Mutations in a minibinder directed at a PA2169 family protein

The target is a bacterial four-helix-bundle protein of the PA2169 family.

Target sequence: MPQHITNDHDLREAISGLSSVQQRVLGGQFVANVSHLSQDPRISRAIDAAANSDISQAELEETYKTVKAFATQTYTACGSDADWAAQAEHFLAAAAAASLSSDDQSGARGAWKAAMQARMAKNCEMILNDDGGLANESEKQYQMAERYLEGLAQ

Starting binder sequence: MSAYQRIMEKLYEEFVEEMEKKGISVEKVLEKAGERDPELRRFLRDLLVVKGIDEILGSKISPKIIFKRLYELNDIIVELS

Co-folded model of the target and the binder:
């Protein structure tokens, strides 16, 4: 039976049932959906690494360290000012780093963290554009996860 | 009201409504927050019990931190669901 994902409980349950590699691939898709918020090549490299199921541990760790450093760098640069474009880029970088984390200190939930950071990035974009409306990023993530799960069942 | 304030208030309202809908107590949320990070527990107590969203948005806490804390609250709510 195909799994329907219509809320955050469904999404969190679906993610928890995935292997660490599957969580990385799905998490990278959440990052890719908001990747327009940065032109830095460290983001596109992280997305490519996430999608590569066969990536070596060494390359994965190196890519993670690079994008994590970018997330730290963009955090520092945005400071406490309401520079929402800089904050959007920071949350995108944090989402990319989360997607590559196989560390289970948070229970191997890197894809869940990537989903949340991507939503924060989208909300920064909406604030920048003075759009107080509803962001539908969560609904897009439910659809991405459904499609991913359907692909696995083939 | 700025888009920032509208978005933060909307996120807060959605998360609190989910707590009420699922019967999740503030006590349980604060317990889980403390297991993760004592600073998160203090923030959520201020937000949910002592001050409310308007005072938090008017405080000196940076918008980026408030964003992160709100999504940590959602993560706890989903975990407790």
């Amino acid at each position: 039976m195909p799994q329907h994902i219509t809320n955050d409980h469904d999404l969190r349950e679906a993610i928890s049932g995935l292997s660490s590699v599957q969580q990385r691939v799905l998490g990278g898709q959440f990052v890719a959906n908001v990747s327009h918020l940065s032109q830095d090549p460290r983001i596109s490299r992280a997305i490519d690494a996430a999608a590569n199921s066969d990536i070596s541990q060494a390359e994965l760790e190196e890519t993670y360290k690079t994008v994590k450093a970018f997330a730290t760098q963009t955090y520092t640069a945005c400071g406490s000012d309401a520079d929402w474009a800089a904050q959007a880029e920071h949350f995108l970088a944090a989402a990319a780093a989360a997607s590559l984390s196989s560390d289970d200190q948070s229970g191997a939930r890197g894809a869940w963290k990537a989903a949340m950071q991507a939503r924060m990035a989208k909300n920064c974009e909406m604030i920048l554009n003075d759009d107080g409306g509803l962001a539908n990023e969560s609904e897009k993530q439910y659809q991405m996860a459904e499609r991913y799960l359907e692909g696995l069942a083939q | 009201m700025s888009a920032y304030q509208r978005i933060m208030e909307k996120l807060y309202e959605e998360f609190v409504e989910e707590m009420e809908k699922k019967g999740i107590s503030v006590e349980k949320v604060l317990e889980k927050a403390g297991e993760r990070d004592p600073e998160l527990r203090r923030f959520l107590r201020d937000l949910l019990v002592v001050k409310g969203i308007d005072e938090i948005l008017g405080s000196k806490i940076s918008p980026k931190i408030i964003f992160k804390r709100l999504y940590e609250l959602n993560d706890i709510i989903v975990e407790l669901s």

All structures and binding effects described here are computed predictions; none has been measured.

Variant 1. Mutating A to V at position 3 of the starting binder, the initial incumbent, greatly reduces predicted binding. In helix 1, binder A3 rests against target D130, whereas valine also reaches I127 and D131. Other packing contacts change, and hydrogen bonds from binder Y71 to target N123 and binder N74 to target D8 disappear. The branched side chain may disturb how the binder sits.

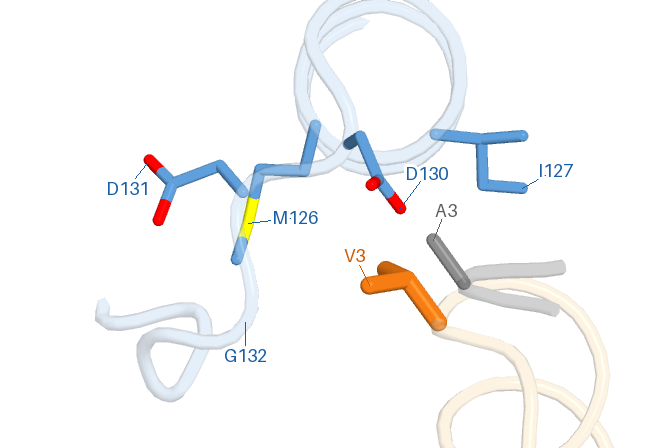
A to V at binder position 3, with the old side chain gray, the new one orange, and target residues including I127, D130 and D131 blue. Throughout, dashed lines are the polar contacts of just the one model drawn; the text counts only contacts that most of the models share.

Variant 2. With D to E at position 75, the modelled interaction gets much weaker. Binder D75, in helix 5, forms a salt bridge with target R12 and a hydrogen bond to W112. The glutamate variant cannot be placed reliably on the target. Since the charge is conserved, side-chain length probably matters here.

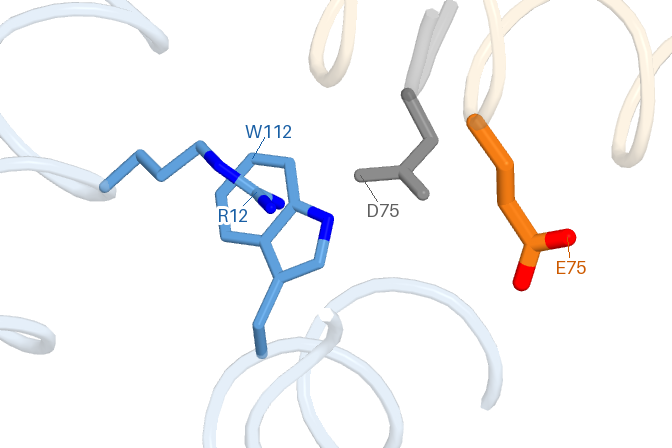
D to E at binder position 75, beside target R12 and W112.

Variant 3. Changing Y to R at position 4 gives a poorer predicted binder. Both side chains lie against target W84 and I127 from helix 1, although binder K68 loses contact with target F91. An aromatic ring plausibly suits this hydrophobic patch better than a flexible, charged chain.

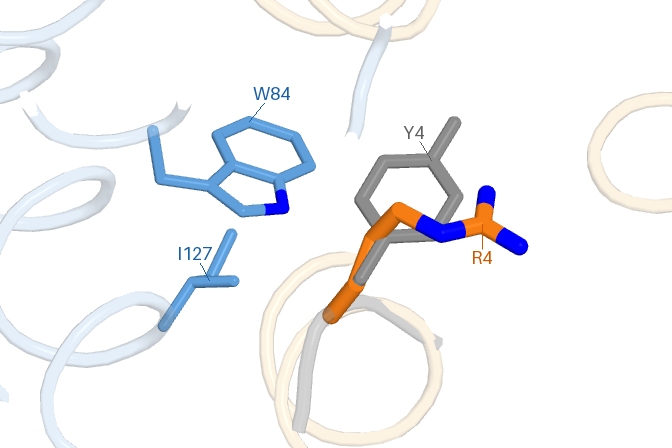
Y to R at binder position 4, with target W84 and I127.

Variant 4. Predicted binding is sharply reduced by Y to T at position 71. In helix 5, the tyrosine covers target M116, R119 and M120 and hydrogen-bonds to N123; threonine meets only F91 and M120. The binder shifts, losing hydrogen bonds to target D8 and W112 and bringing its K22 near the similarly charged target R12. Threonine appears too short to replace the ring and its hydroxyl.

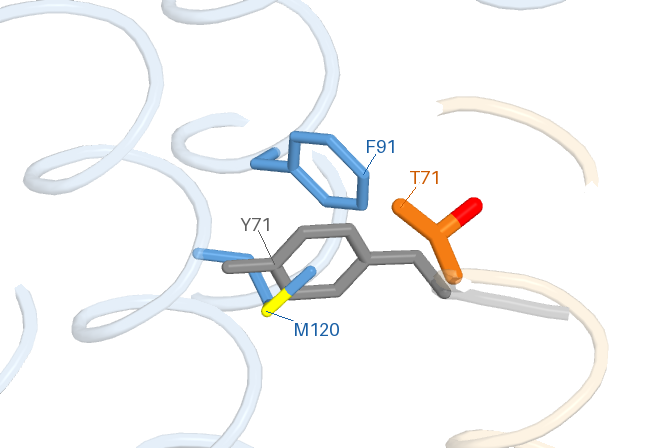
Y to T at binder position 71, near target F91 and M120, with the old binder superimposed on the new pose.

Variant 5. The mutation S to G at position 81 makes the modelled interaction far weaker. The binder's terminal serine only grazes target H9, while the glycine backbone hydrogen-bonds to target R12. The binder also moves, separating its P63 from target W84 and its Y71 from target M116 and R119. These losses may outweigh the new bond, though the contacts do not explain the movement.

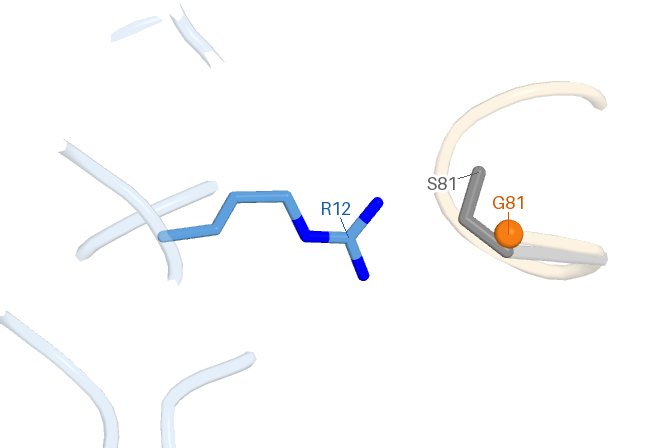
S to G at binder position 81, near target R12, with the old binder superimposed on the new pose.

Variant 6. With I to F at position 7, predicted binding is reduced. This helix 1 isoleucine nestles against target N123, M126, I127 and G132. Phenylalanine exchanges G132 for L134, while binder F67 loses target C124 and binder K68 loses target F91. The larger ring may hold helix 5 slightly away from the target.

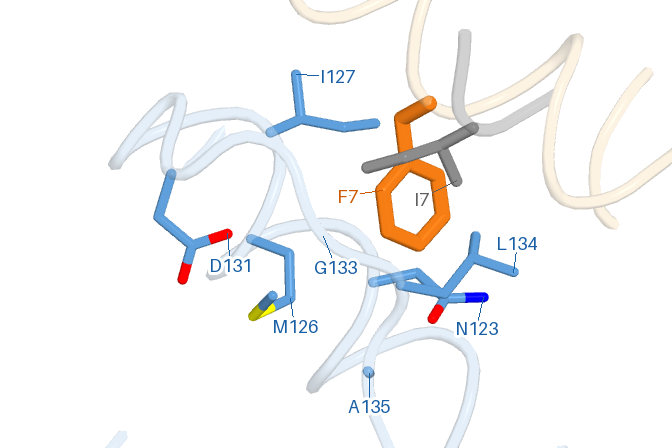
I to F at binder position 7, among target residues including N123, M126, I127 and L134.

Variant 7. Changing I to A at position 7 yields a much poorer predicted binder. No dependable bound arrangement emerges. A methyl group probably cannot fill the space that isoleucine occupies against target M126 and I127; together with the phenylalanine result, this suggests a preference for intermediate size.

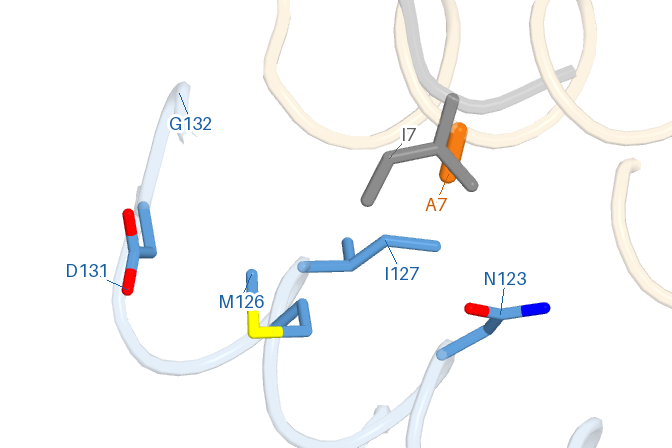
I to A at binder position 7, with target N123, M126, I127, D131 and G132.

Variant 8. The modelled interaction gets far weaker with Y to E at position 71. Glutamate still touches target M116 and M120 but gives up the R119 contact and the hydrogen bond to N123. Placing a carboxylate against methionines is likely to be costly, and no compensating salt bridge to target R119 appears.

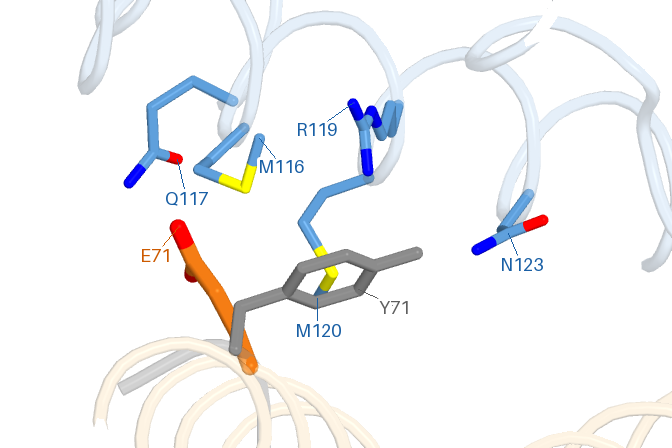
Y to E at binder position 71, near target residues including M116, R119, M120 and N123.

Variant 9. Mutating F to I at position 67 greatly reduces predicted binding. From helix 5, the phenylalanine sits in a largely hydrophobic site formed by target F91, M120, N123 and C124. With isoleucine, the binder's placement becomes uncertain. Hydrophobicity alone seems insufficient, and branching next to the backbone may suit neither the site nor the helix.

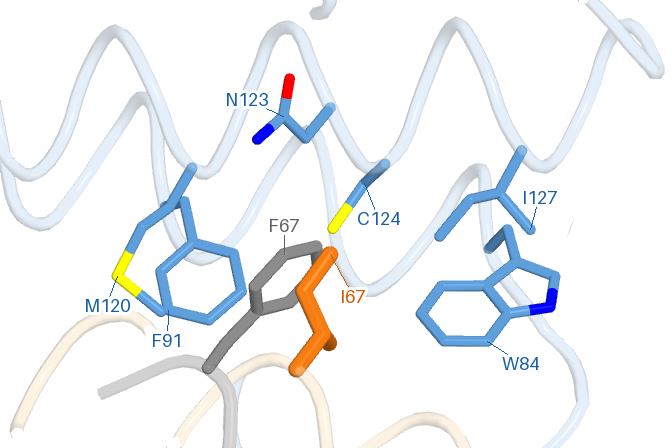
F to I at binder position 67, among target residues including F91, M120, N123 and C124.

Variant 10. The design carrying Y to Q at position 71 is a far poorer predicted binder. Its complex is too uncertain for contacts to be assigned. Glutamine could in principle hydrogen-bond to target N123, but like threonine and glutamate it lacks the broad ring that seems to suit target M116, R119 and M120.

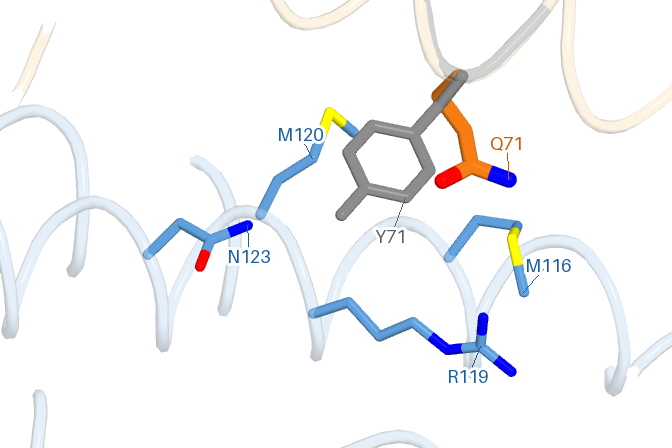
Y to Q at binder position 71, overlaid on the earlier design's pose, with target M116, R119, M120 and N123.

Variant 11. After K to W at position 64, the modelled interaction gets weaker. The helix 5 lysine lies along target Y75 and Q87. Tryptophan keeps Q87 but trades Y75 for T76 and W84, and the backbone of binder A3 gains a hydrogen bond to target D130. Losing target Y75 may matter, but the contacts offer no clear explanation.

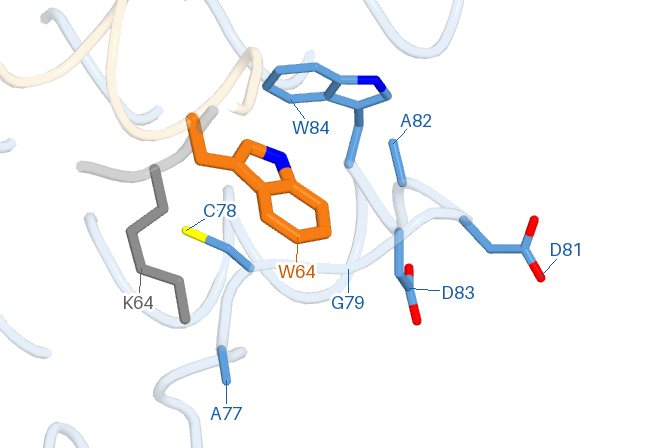
K to W at binder position 64, near target residues including A77, C78 and W84.

Variant 12. Predicted binding is greatly reduced with F to M at position 67. The ring's contacts with target F91, M120, N123 and C124 give way to a poorly defined complex. Methionine is nonpolar, but its flexible, unbranched chain may match the shape of this site badly.

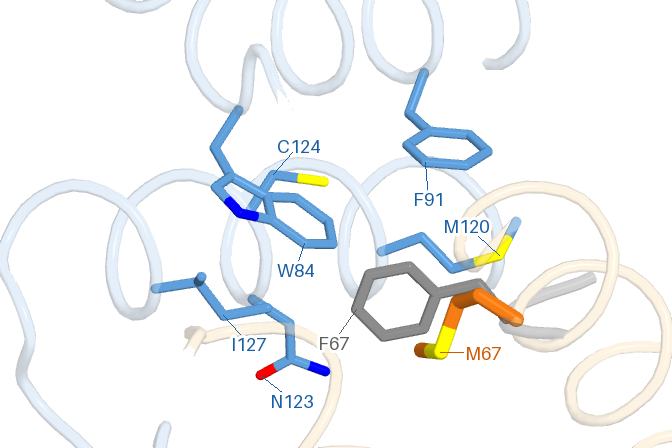
F to M at binder position 67, overlaid on the earlier design's pose, with target residues including F91, M120 and C124.

Variant 13. Mutating N to R at position 74 improves predicted binding, and this variant becomes the incumbent. The helix 5 asparagine hydrogen-bonds to target D8, whereas arginine both lies against D8 and forms a salt bridge with it. That pairing apparently outweighs any repulsion from nearby target R119. Binder R74 is carried forward.

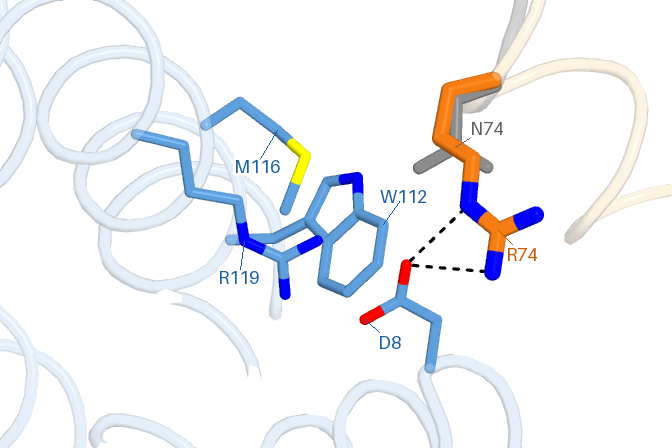
N to R at binder position 74, with target D8, W112, M116 and R119.

Variant 14. Changing L to F at position 11 gives a much poorer predicted binder than the new incumbent. The helix 1 leucine makes only glancing contact with target N123, yet phenylalanine leaves the binding mode unresolved. The ring may crowd the interface or the binder's own helices; the contacts cannot settle this.

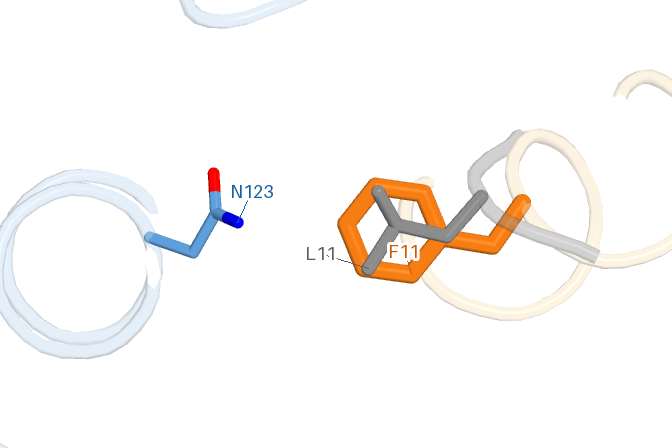
L to F at binder position 11, beside target N123.

Variant 15. With R to Q at position 6, the modelled interaction gets much weaker. In the incumbent, this helix 1 arginine forms a salt bridge with target D130 and leans on G132 in the same loop. The glutamine variant has no reliable placement, perhaps because a shorter, neutral side chain cannot secure this acidic loop.

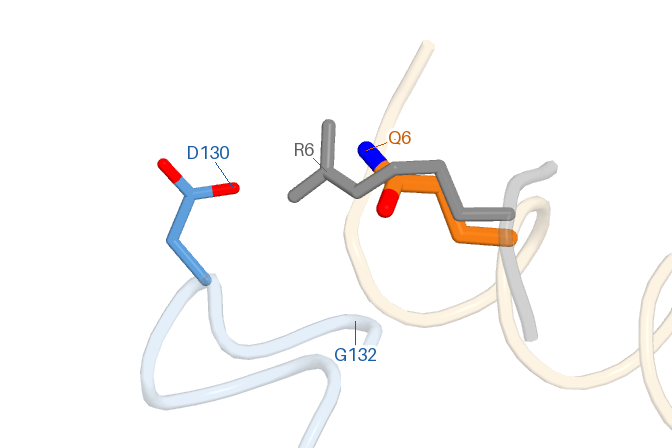
R to Q at binder position 6, overlaid on the earlier design's pose, with target D130 and G132.

Variant 16. The mutation L to Y at position 11 sharply reduces predicted binding. Where leucine just brushes target N123, tyrosine yields no trustworthy complex. As with phenylalanine, there may be too little room for a ring, and the added hydroxyl offers no apparent remedy.

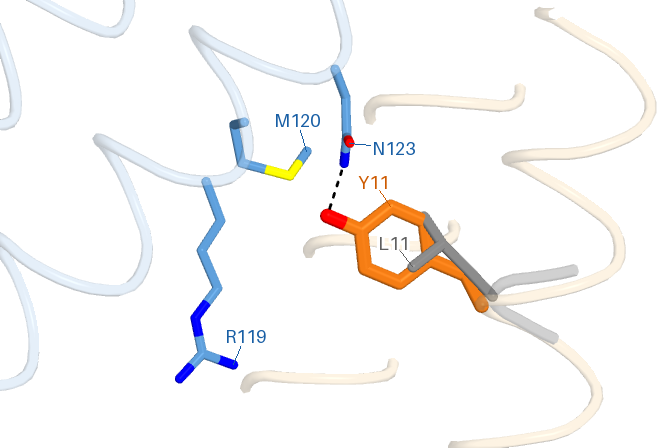
L to Y at binder position 11, near target R119, M120 and N123.

Variant 17. With F to L at position 67, the modelled interaction gets much stronger, and the variant replaces the incumbent. Leucine retains the phenylalanine's contacts with target F91, M120 and N123 but no longer reaches C124 or I127. The contacts alone do not explain the gain. Unlike isoleucine and methionine, leucine branches at the same carbon as phenylalanine, so it may preserve the fit with less crowding.

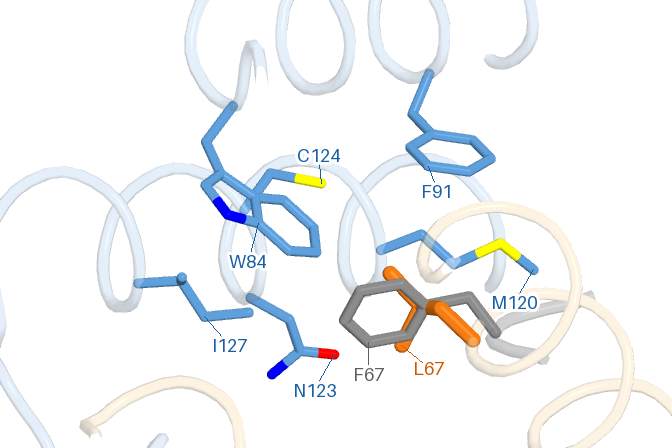
F to L at binder position 67, among target residues including F91, M120, N123, C124 and I127.

The best design overall combines N to R at position 74 with F to L at position 67. It is a far better predicted binder than the starting design, and its interface is modelled with confidence.

Final binder sequence: MSAYQRIMEKLYEEFVEEMEKKGISVEKVLEKAGERDPELRRFLRDLLVVKGIDEILGSKISPKIILKRLYELRDIIVELS

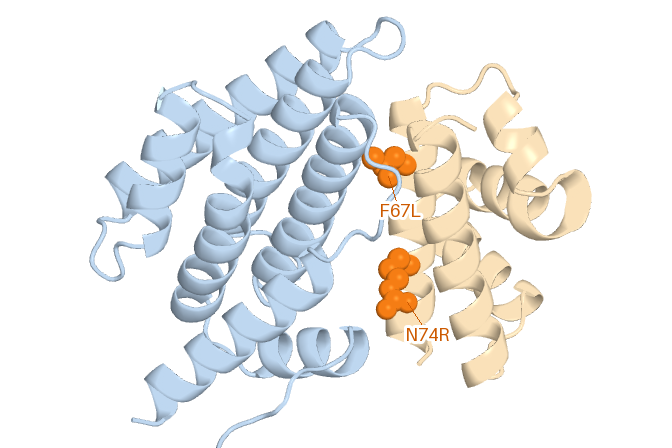
The whole final complex, with the target pale blue, the binder pale orange, and the mutated binder side chains L67 and R74 as orange spheres.

The predictions favor a binder that engages this target through helices 1 and 5. On helix 5, they favor leucine at 67 against target F91 and M120, and tyrosine at 71 to cover target R119 and M120 and hydrogen-bond to N123. Complementary charges lie alongside: arginine at 74 for target D8, and aspartate at 75 for target R12 and its neighbor in the site, W112. Lysine is preferred to tryptophan at 64. Binder P63 and V78 also make contact but are untested.

On helix 1, the predictions favor a small alanine at 3, tyrosine at 4 against target W84 and I127, arginine at 6 beside the target's acidic loop, and isoleucine at 7 against target M126 and I127. They disfavor aromatic rings at binder positions 7 and 11, alanine at 7, isoleucine or methionine at 67, nonaromatic polar residues at 71, glutamate at 75 and glycine at 81. Matching charge or hydrophobicity appears to help only when side-chain length and branching also fit.